Client: Which surface does this nanobody cover on its target, an HTH hxlR-type domain-containing protein from Lactobacillaceae?

Target: MAIKKYHLGCNYVLSIISGKWKPSIICSLGLEEKRYGQLKKYIEAIYSHDVTDKVLSEQLNQLVHDQIVHRDSFPTIPPKVVYSLTPEGAKLKKILVSMSKFGEQLAESSDDDIELDYSAQDMLREIHTTN

Starting nanobody: QVQLQESGGGLVQAGGSLRLSCAASGSDIDDFIMGWYRQAPGKQRELVAVIYDDRTDYADSVKGRFTISRDNAKNTVYLQMDSLRPEDTAVYYCNARPIEVFPQQYWGQGTQVTVSS

This is the structural model for those sequences.
Amino acid sequence: MAIKKYHLGCNYVLSIISGKWKPSIICSLGLEEKRYGQLKKYIEAIYSHDVTDKVLSEQLNQLVHDQIVHRDSFPTIPPKVVYSLTPEGAKLKKILVSMSKFGEQLAESSDDDIELDYSAQDMLREIHTTN
Amino acid sequence: QVQLQESGGGLVQAGGSLRLSCAASGSDIDDFIMGWYRQAPGKQRELVAVIYDDRTDYADSVKGRFTISRDNAKNTVYLQMDSLRPEDTAVYYCNARPIEVFPQQYWGQGTQVTVSS
């Protein structure tokens, strides 16, 4: 097997989360384990776009291969497959949450106009459209 | 999944104080934007206070009288309500929104606050 080389440990972590849906997959599974269809519906609700099975399953399988996501197969009829975070995946989810909190701080102090789809300010705005 | 349980509601005279608690289980509140809402009879539910990390924000009607806080060790959010008025009478609800997983929300069952004249 070829040796995989990275300059820093953070470069290795960045390679693991590289993919449009991977941060959302990790954070979603950190809330609760899910079957594939539940996860797909969850991702589609967040992004308001259809998510192709090809891209989602590729990224999910990459996370399983990287030992961030655990795939559990139950011998029922029909077969039940459930995805969850590994202990390492749970640690990575905490890092992603910290990155998001820091990103909000950076966006606030930036000279550029940075717009985030989700923030504490959006909670106040969304009150007008919910309950 | 996170579960929220409010407590501390009750009957209090105008000018009095109450402290509401929202105990969370199933997840760490540090991963959520936590909020207090209220709903008076015949009115729409309204946001009262929100806490996210070390940031807080309040509805204009309660600024200076209400204080939201949290204790991560107890996994609990508080709403200190001072200088209470009859118009503060409502059912108060705890709300949690997961950071990263908008627009999902979790709600408690609510606690009644009644402020008498």

Consultant: A largely helical one, where the target's hydrophobic L31, Y42, Y118 and M123 lie alongside charged K93, K94, K101, E104, E108 and E126. Numbering is sequential along each chain, with no antibody scheme. All structures and binding outcomes here are computed, not measured.

Client: What happens with G35Q in CDR1 plus R97F and E100S in CDR3?

Consultant: The predicted effect is strongly negative, and no reliable pose emerges. Originally, G35 grazes target M123, R97 forms a salt bridge with target E126, and E100 hydrogen-bonds to target S100. Crowding or lost polar partners could be responsible, but the substitutions cannot be separated.

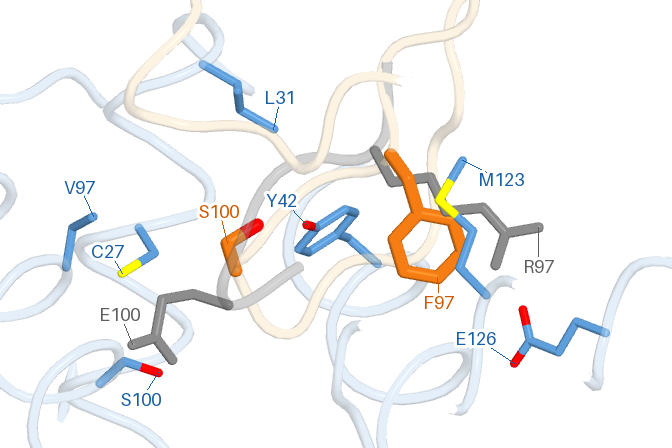
E100S and R97F overlaid on the earlier pose near target C27, S100, M123 and E126, with old side chains gray, new ones orange and target residues blue. The close-ups each come from a single predicted structure, whose polar contacts are dashed; only those that persist from model to model count as bonds in the text.

Client: And P103S in CDR3?

Consultant: It is predicted to bind more weakly than the start, with no trustworthy placement. The proline only brushes target Y118, so any contribution may come from stiffening the loop.

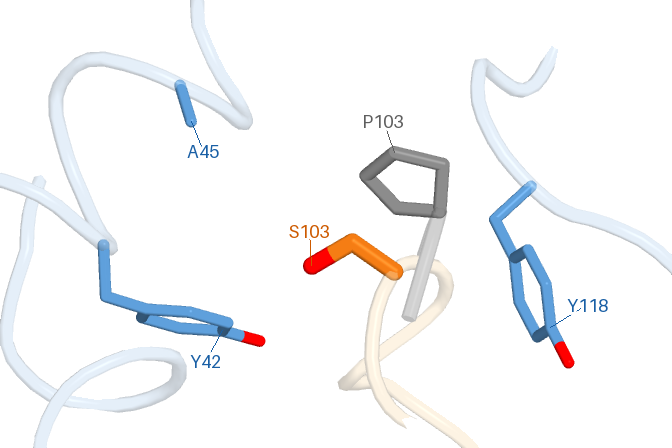
P103S with target Y42, A45 and Y118.

Client: What about its neighbor, Q104I?

Consultant: The score is essentially unchanged. Isoleucine rests against target Y42, which glutamine hardly reaches, but the extra contact brings no evident gain. The start remains the running best.

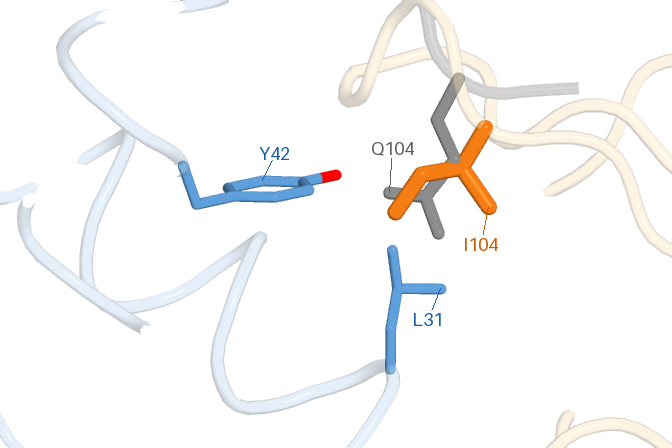
Q104I with target L31 and Y42.

Client: How does I33Y in CDR1 fare?

Consultant: It is predicted to bind more tightly and becomes the running best. Isoleucine lies against target A120 and M123. Tyrosine keeps both, reaches target Y118 and S119, and hydrogen-bonds to target E104 and the A120 backbone. A large ring with a hydroxyl seems to suit this partly polar site. The binder's framework Y37 also gains a hydrogen bond to target E126.

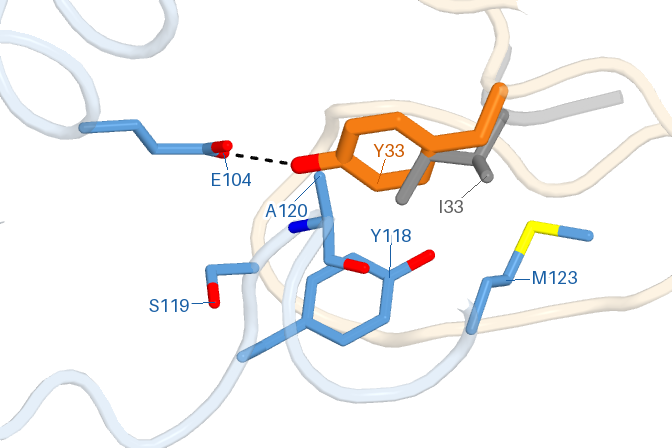
I33Y with target E104, Y118, S119, A120 and M123.

Client: What does a tyrosine do in CDR3, with P98Y?

Consultant: The modelled interface deteriorates. Proline touches target L31, and its backbone hydrogen-bonds to target Y118. Tyrosine keeps L31 but bonds to the target's C27 backbone instead, while binder Y33 loses Y118, suggesting that the loops shift.

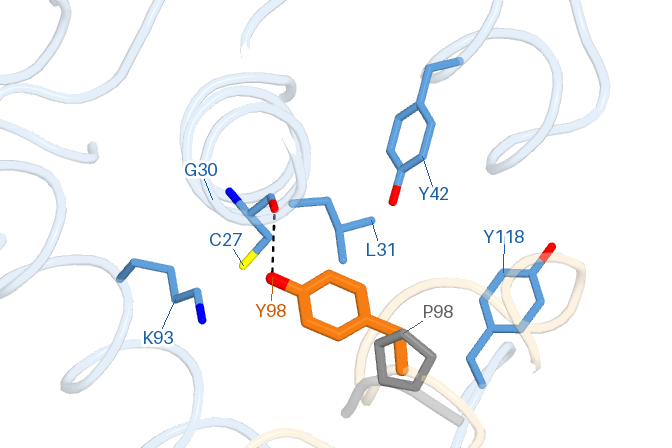
P98Y with target C27, L31 and Y118.

Client: Suppose Y33F and P98V are combined with Y58V in CDR2?

Consultant: That variant is far inferior by the score and has no dependable pose. It removes Y33's hydrogen-bonding hydroxyl, P98's rigid ring and an aromatic that skims target I127 and H128. The hydroxyl is a plausible cause, but it is not isolated.

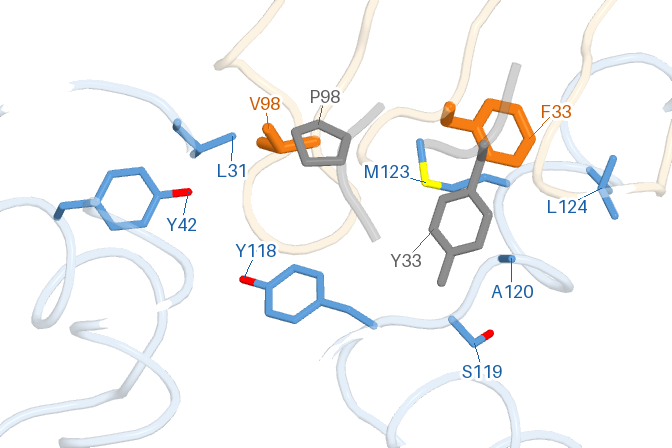
Y33F and P98V with target L31, Y118, A120 and M123.

Client: And E100G in CDR3?

Consultant: This is predicted to stabilize the complex, so it joins I33Y in the running best. By now the glutamate only leans on target C27, without its original hydrogen bond, and glycine scarcely touches C27 or S100. Shedding an unpaired charge or freeing the backbone may help. Binder Q1 gains a backbone hydrogen bond with target L31, although P98 loses its bond to target Y118.

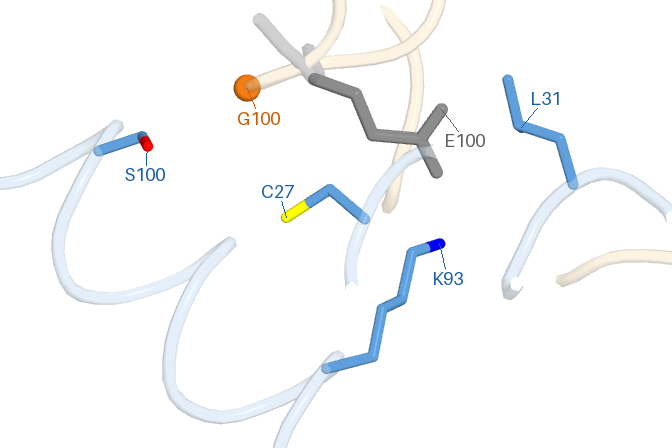
E100G with target C27, L31, K93 and S100.

Client: What comes of Y52L in CDR2 with F102Y and P103S in CDR3?

Consultant: The modelled interface improves, and all three are carried forward. L52 keeps the tyrosine's contacts with target A120 and L124. Y102 settles against target Y42, I46 and Y118, which phenylalanine only grazes, and makes a backbone hydrogen bond to Y42. Binder P98 regains its bond too. Position 103 has no lasting contact either way, and its serine is unfavorable alone in the starting design. Y102 shows the clearest change, but the credit belongs to the set.

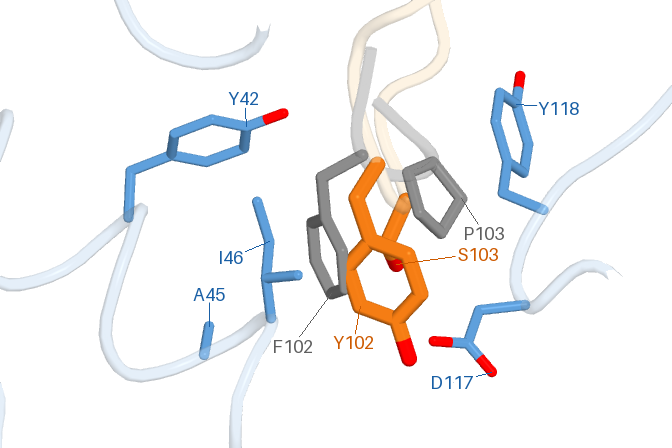
F102Y and P103S with target Y42, I46 and Y118.

Client: Does A59S in CDR2 matter?

Consultant: The predicted effect is neutral, so the running best stands. Both residues sit at the fringe, just brushing target I127, where a hydroxyl apparently has little to offer.

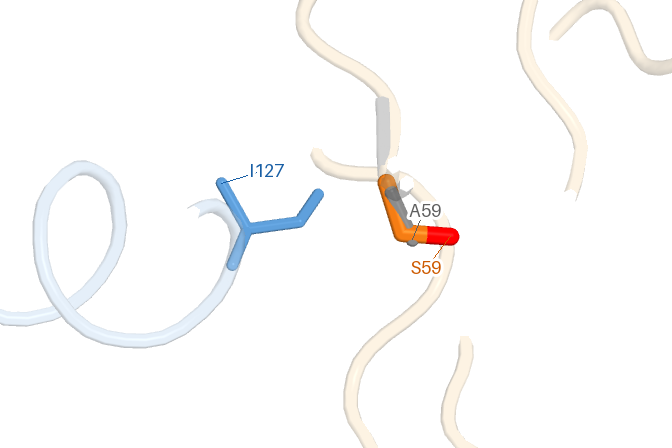
A59S with target I127.

Client: What about R55F, also in CDR2?

Consultant: It is predicted to bind much more weakly, with no credible pose. Arginine forms a salt bridge with target E108 that phenylalanine cannot make, which suggests this charge pair is an anchor.

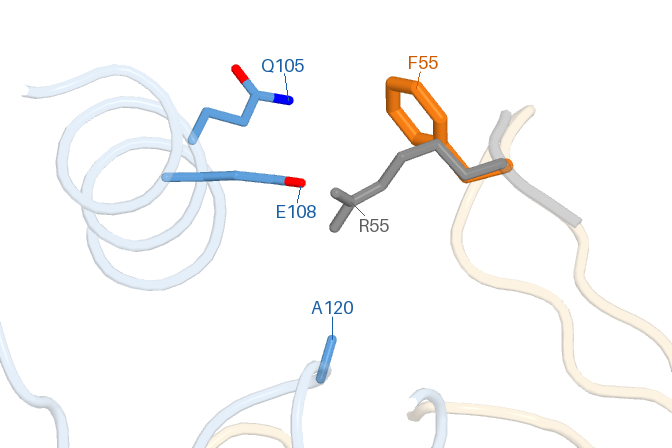
R55F overlaid on the earlier pose near target Q105, E108 and A120.

Client: And an arginine in CDR1, with G35R?

Consultant: This is predicted to destabilize the complex severely. Glycine lies just within reach of target M123. Arginine gains a salt bridge with target E126, but binder Y33, Y37 and V50 lose packing against target Y118, E126 and M123 respectively. There is probably too little room for a long side chain, which would also fit the variant containing G35Q.

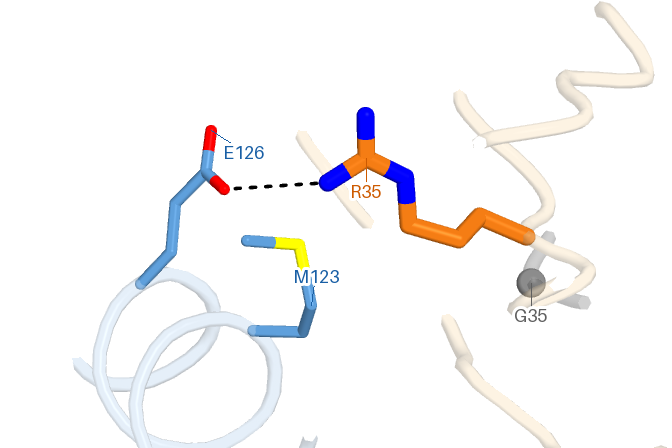
G35R with target M123 and E126.

Client: What if Y33I restores the original residue?

Consultant: The modelled interface deteriorates sharply. Isoleucine touches target A120 and M123 but gives up both hydrogen bonds and the reach to target Y118 and S119. Binder Y37 also lets go of target E126. The tyrosine therefore appears to support contacts beyond its own.

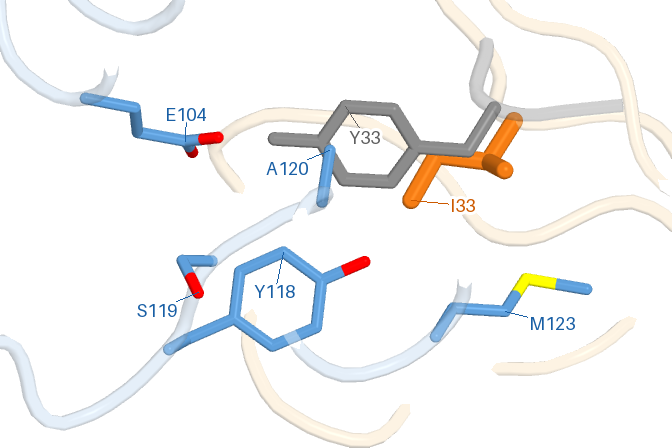
Y33I with target E104, Y118, A120 and M123.

Client: How about Y106H in CDR3?

Consultant: It is inferior to the running best by the score. Tyrosine has marginal contact with target L31 and histidine has nothing persistent, while binder L52 loses target A120 and L124. The local contacts do not explain that distant change.

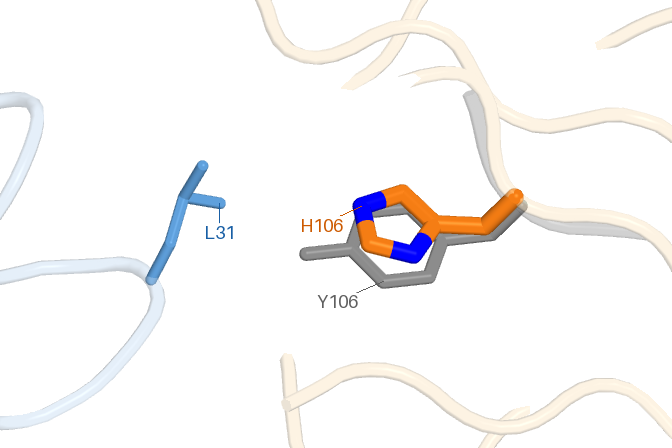
Y106H with target L31.

Client: And V101L in the same loop?

Consultant: Binding is predicted to be weaker. Both side chains meet target C27, L31 and Y42, but with leucine, binder Y33 loses target Y118, S119 and its bond to the A120 backbone. Despite new contacts from binder S103 and Q104, the longer side chain may nudge the nanobody out of position.

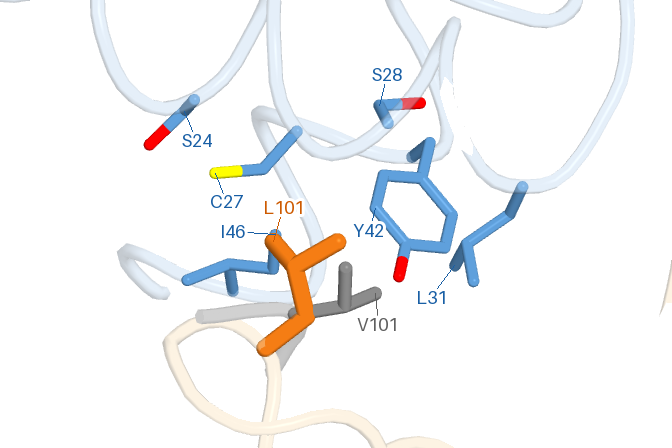
V101L with target C27, L31 and Y42.

Client: What does D57L do in CDR2?

Consultant: The predicted effect is negative. Aspartate lies against target L124 and H128 and hydrogen-bonds to the histidine. Leucine, with no polar group, retains only L124.

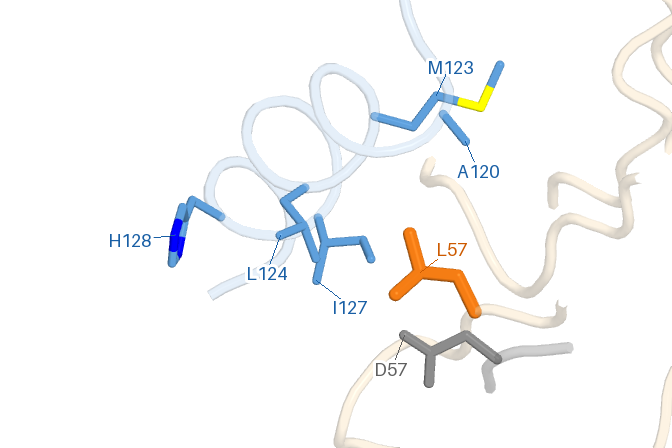
D57L with target L124 and H128.

Client: And D57N?

Consultant: That variant is far inferior by the score. Asparagine also keeps target L124 and loses H128, and binder Y37 loses its hydrogen bond to target E126. Since neither replacement holds the histidine, the carboxylate itself seems to matter. The contacts leave it unclear why the closer mimic fares worse.

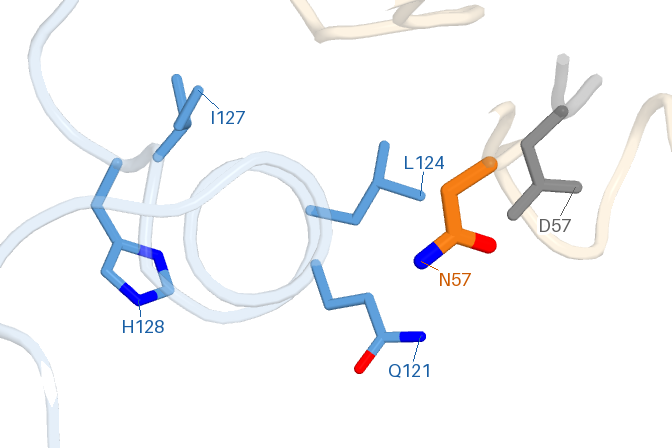
D57N with target L124, I127 and H128.

Client: Back in CDR3, what about P98S?

Consultant: It is predicted to destabilize the complex. Serine still touches target L31 but loses the backbone bond to target Y118, and binder Y33 loses several contacts. With both a large and a small replacement unfavorable, proline probably serves to shape the loop.

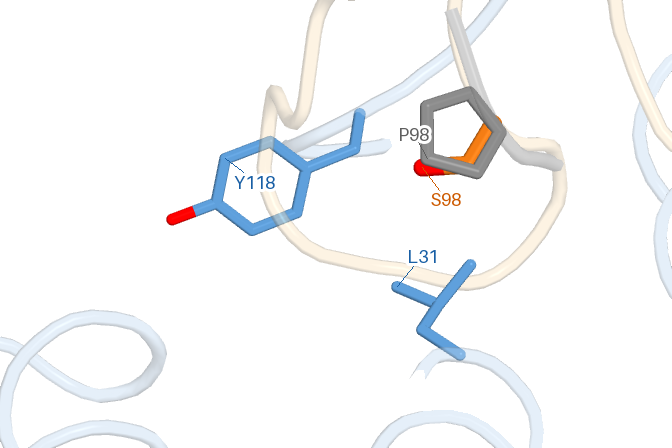
P98S with target L31 and Y118.

Client: And Y58F in CDR2 with R97M and Y106V in CDR3?

Consultant: Together they are predicted to bind more weakly. F58 skims target I127 and H128 as before, and V106 loses the faint contact with target L31. M97 stays against target M123 but cannot form the salt bridge with E126. That loss is a likely contributor, though no variant changes R97 alone.

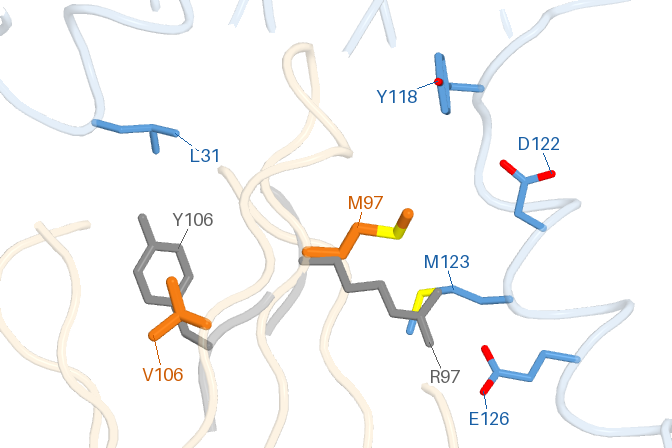
R97M and Y106V with target L31, M123 and E126.

Client: Which design is best overall?

Consultant: The one carrying I33Y, Y52L, E100G, F102Y and P103S. It is predicted to bind far more tightly than the start, with a confidently modelled interface.

Final nanobody: QVQLQESGGGLVQAGGSLRLSCAASGSDIDDFYMGWYRQAPGKQRELVAVILDDRTDYADSVKGRFTISRDNAKNTVYLQMDSLRPEDTAVYYCNARPIGVYSQQYWGQGTQVTVSS

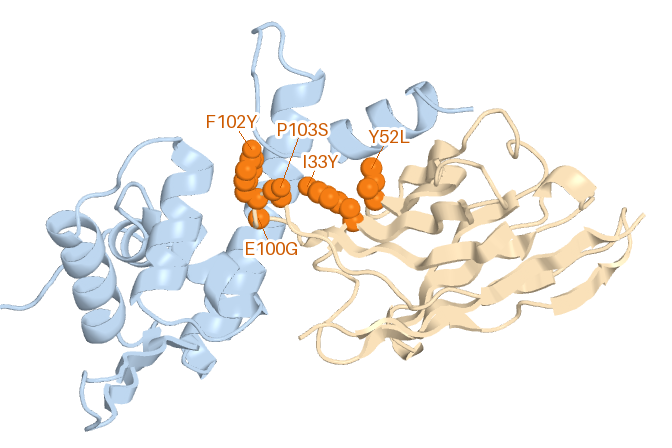
The final complex, with the target pale blue, the binder pale orange and side chains that differ from the start as orange spheres.

Client: So what does this target want from a binder?

Consultant: The predictions favor tyrosine at binder position 33, bonding to target E104 and A120, arginine at 55 facing target E108, and aspartate at 57 facing target H128. In CDR3 they favor proline at 98, glycine at 100 and compact valine at 101, against the hydrophobic patch around target L31. Y102 beside target Y42 and R97 opposite target E126 also look useful, on evidence from combined substitutions only. Binder D28, D30, D31 and D53 pair with the target's lysines, though no variant tests them.

The predictions disfavor bulk at binder position 35, a longer side chain at 101, histidine at 106, and uncharged replacements at 55 or 57. A new contact is best avoided when it comes at the cost of the surrounding fit.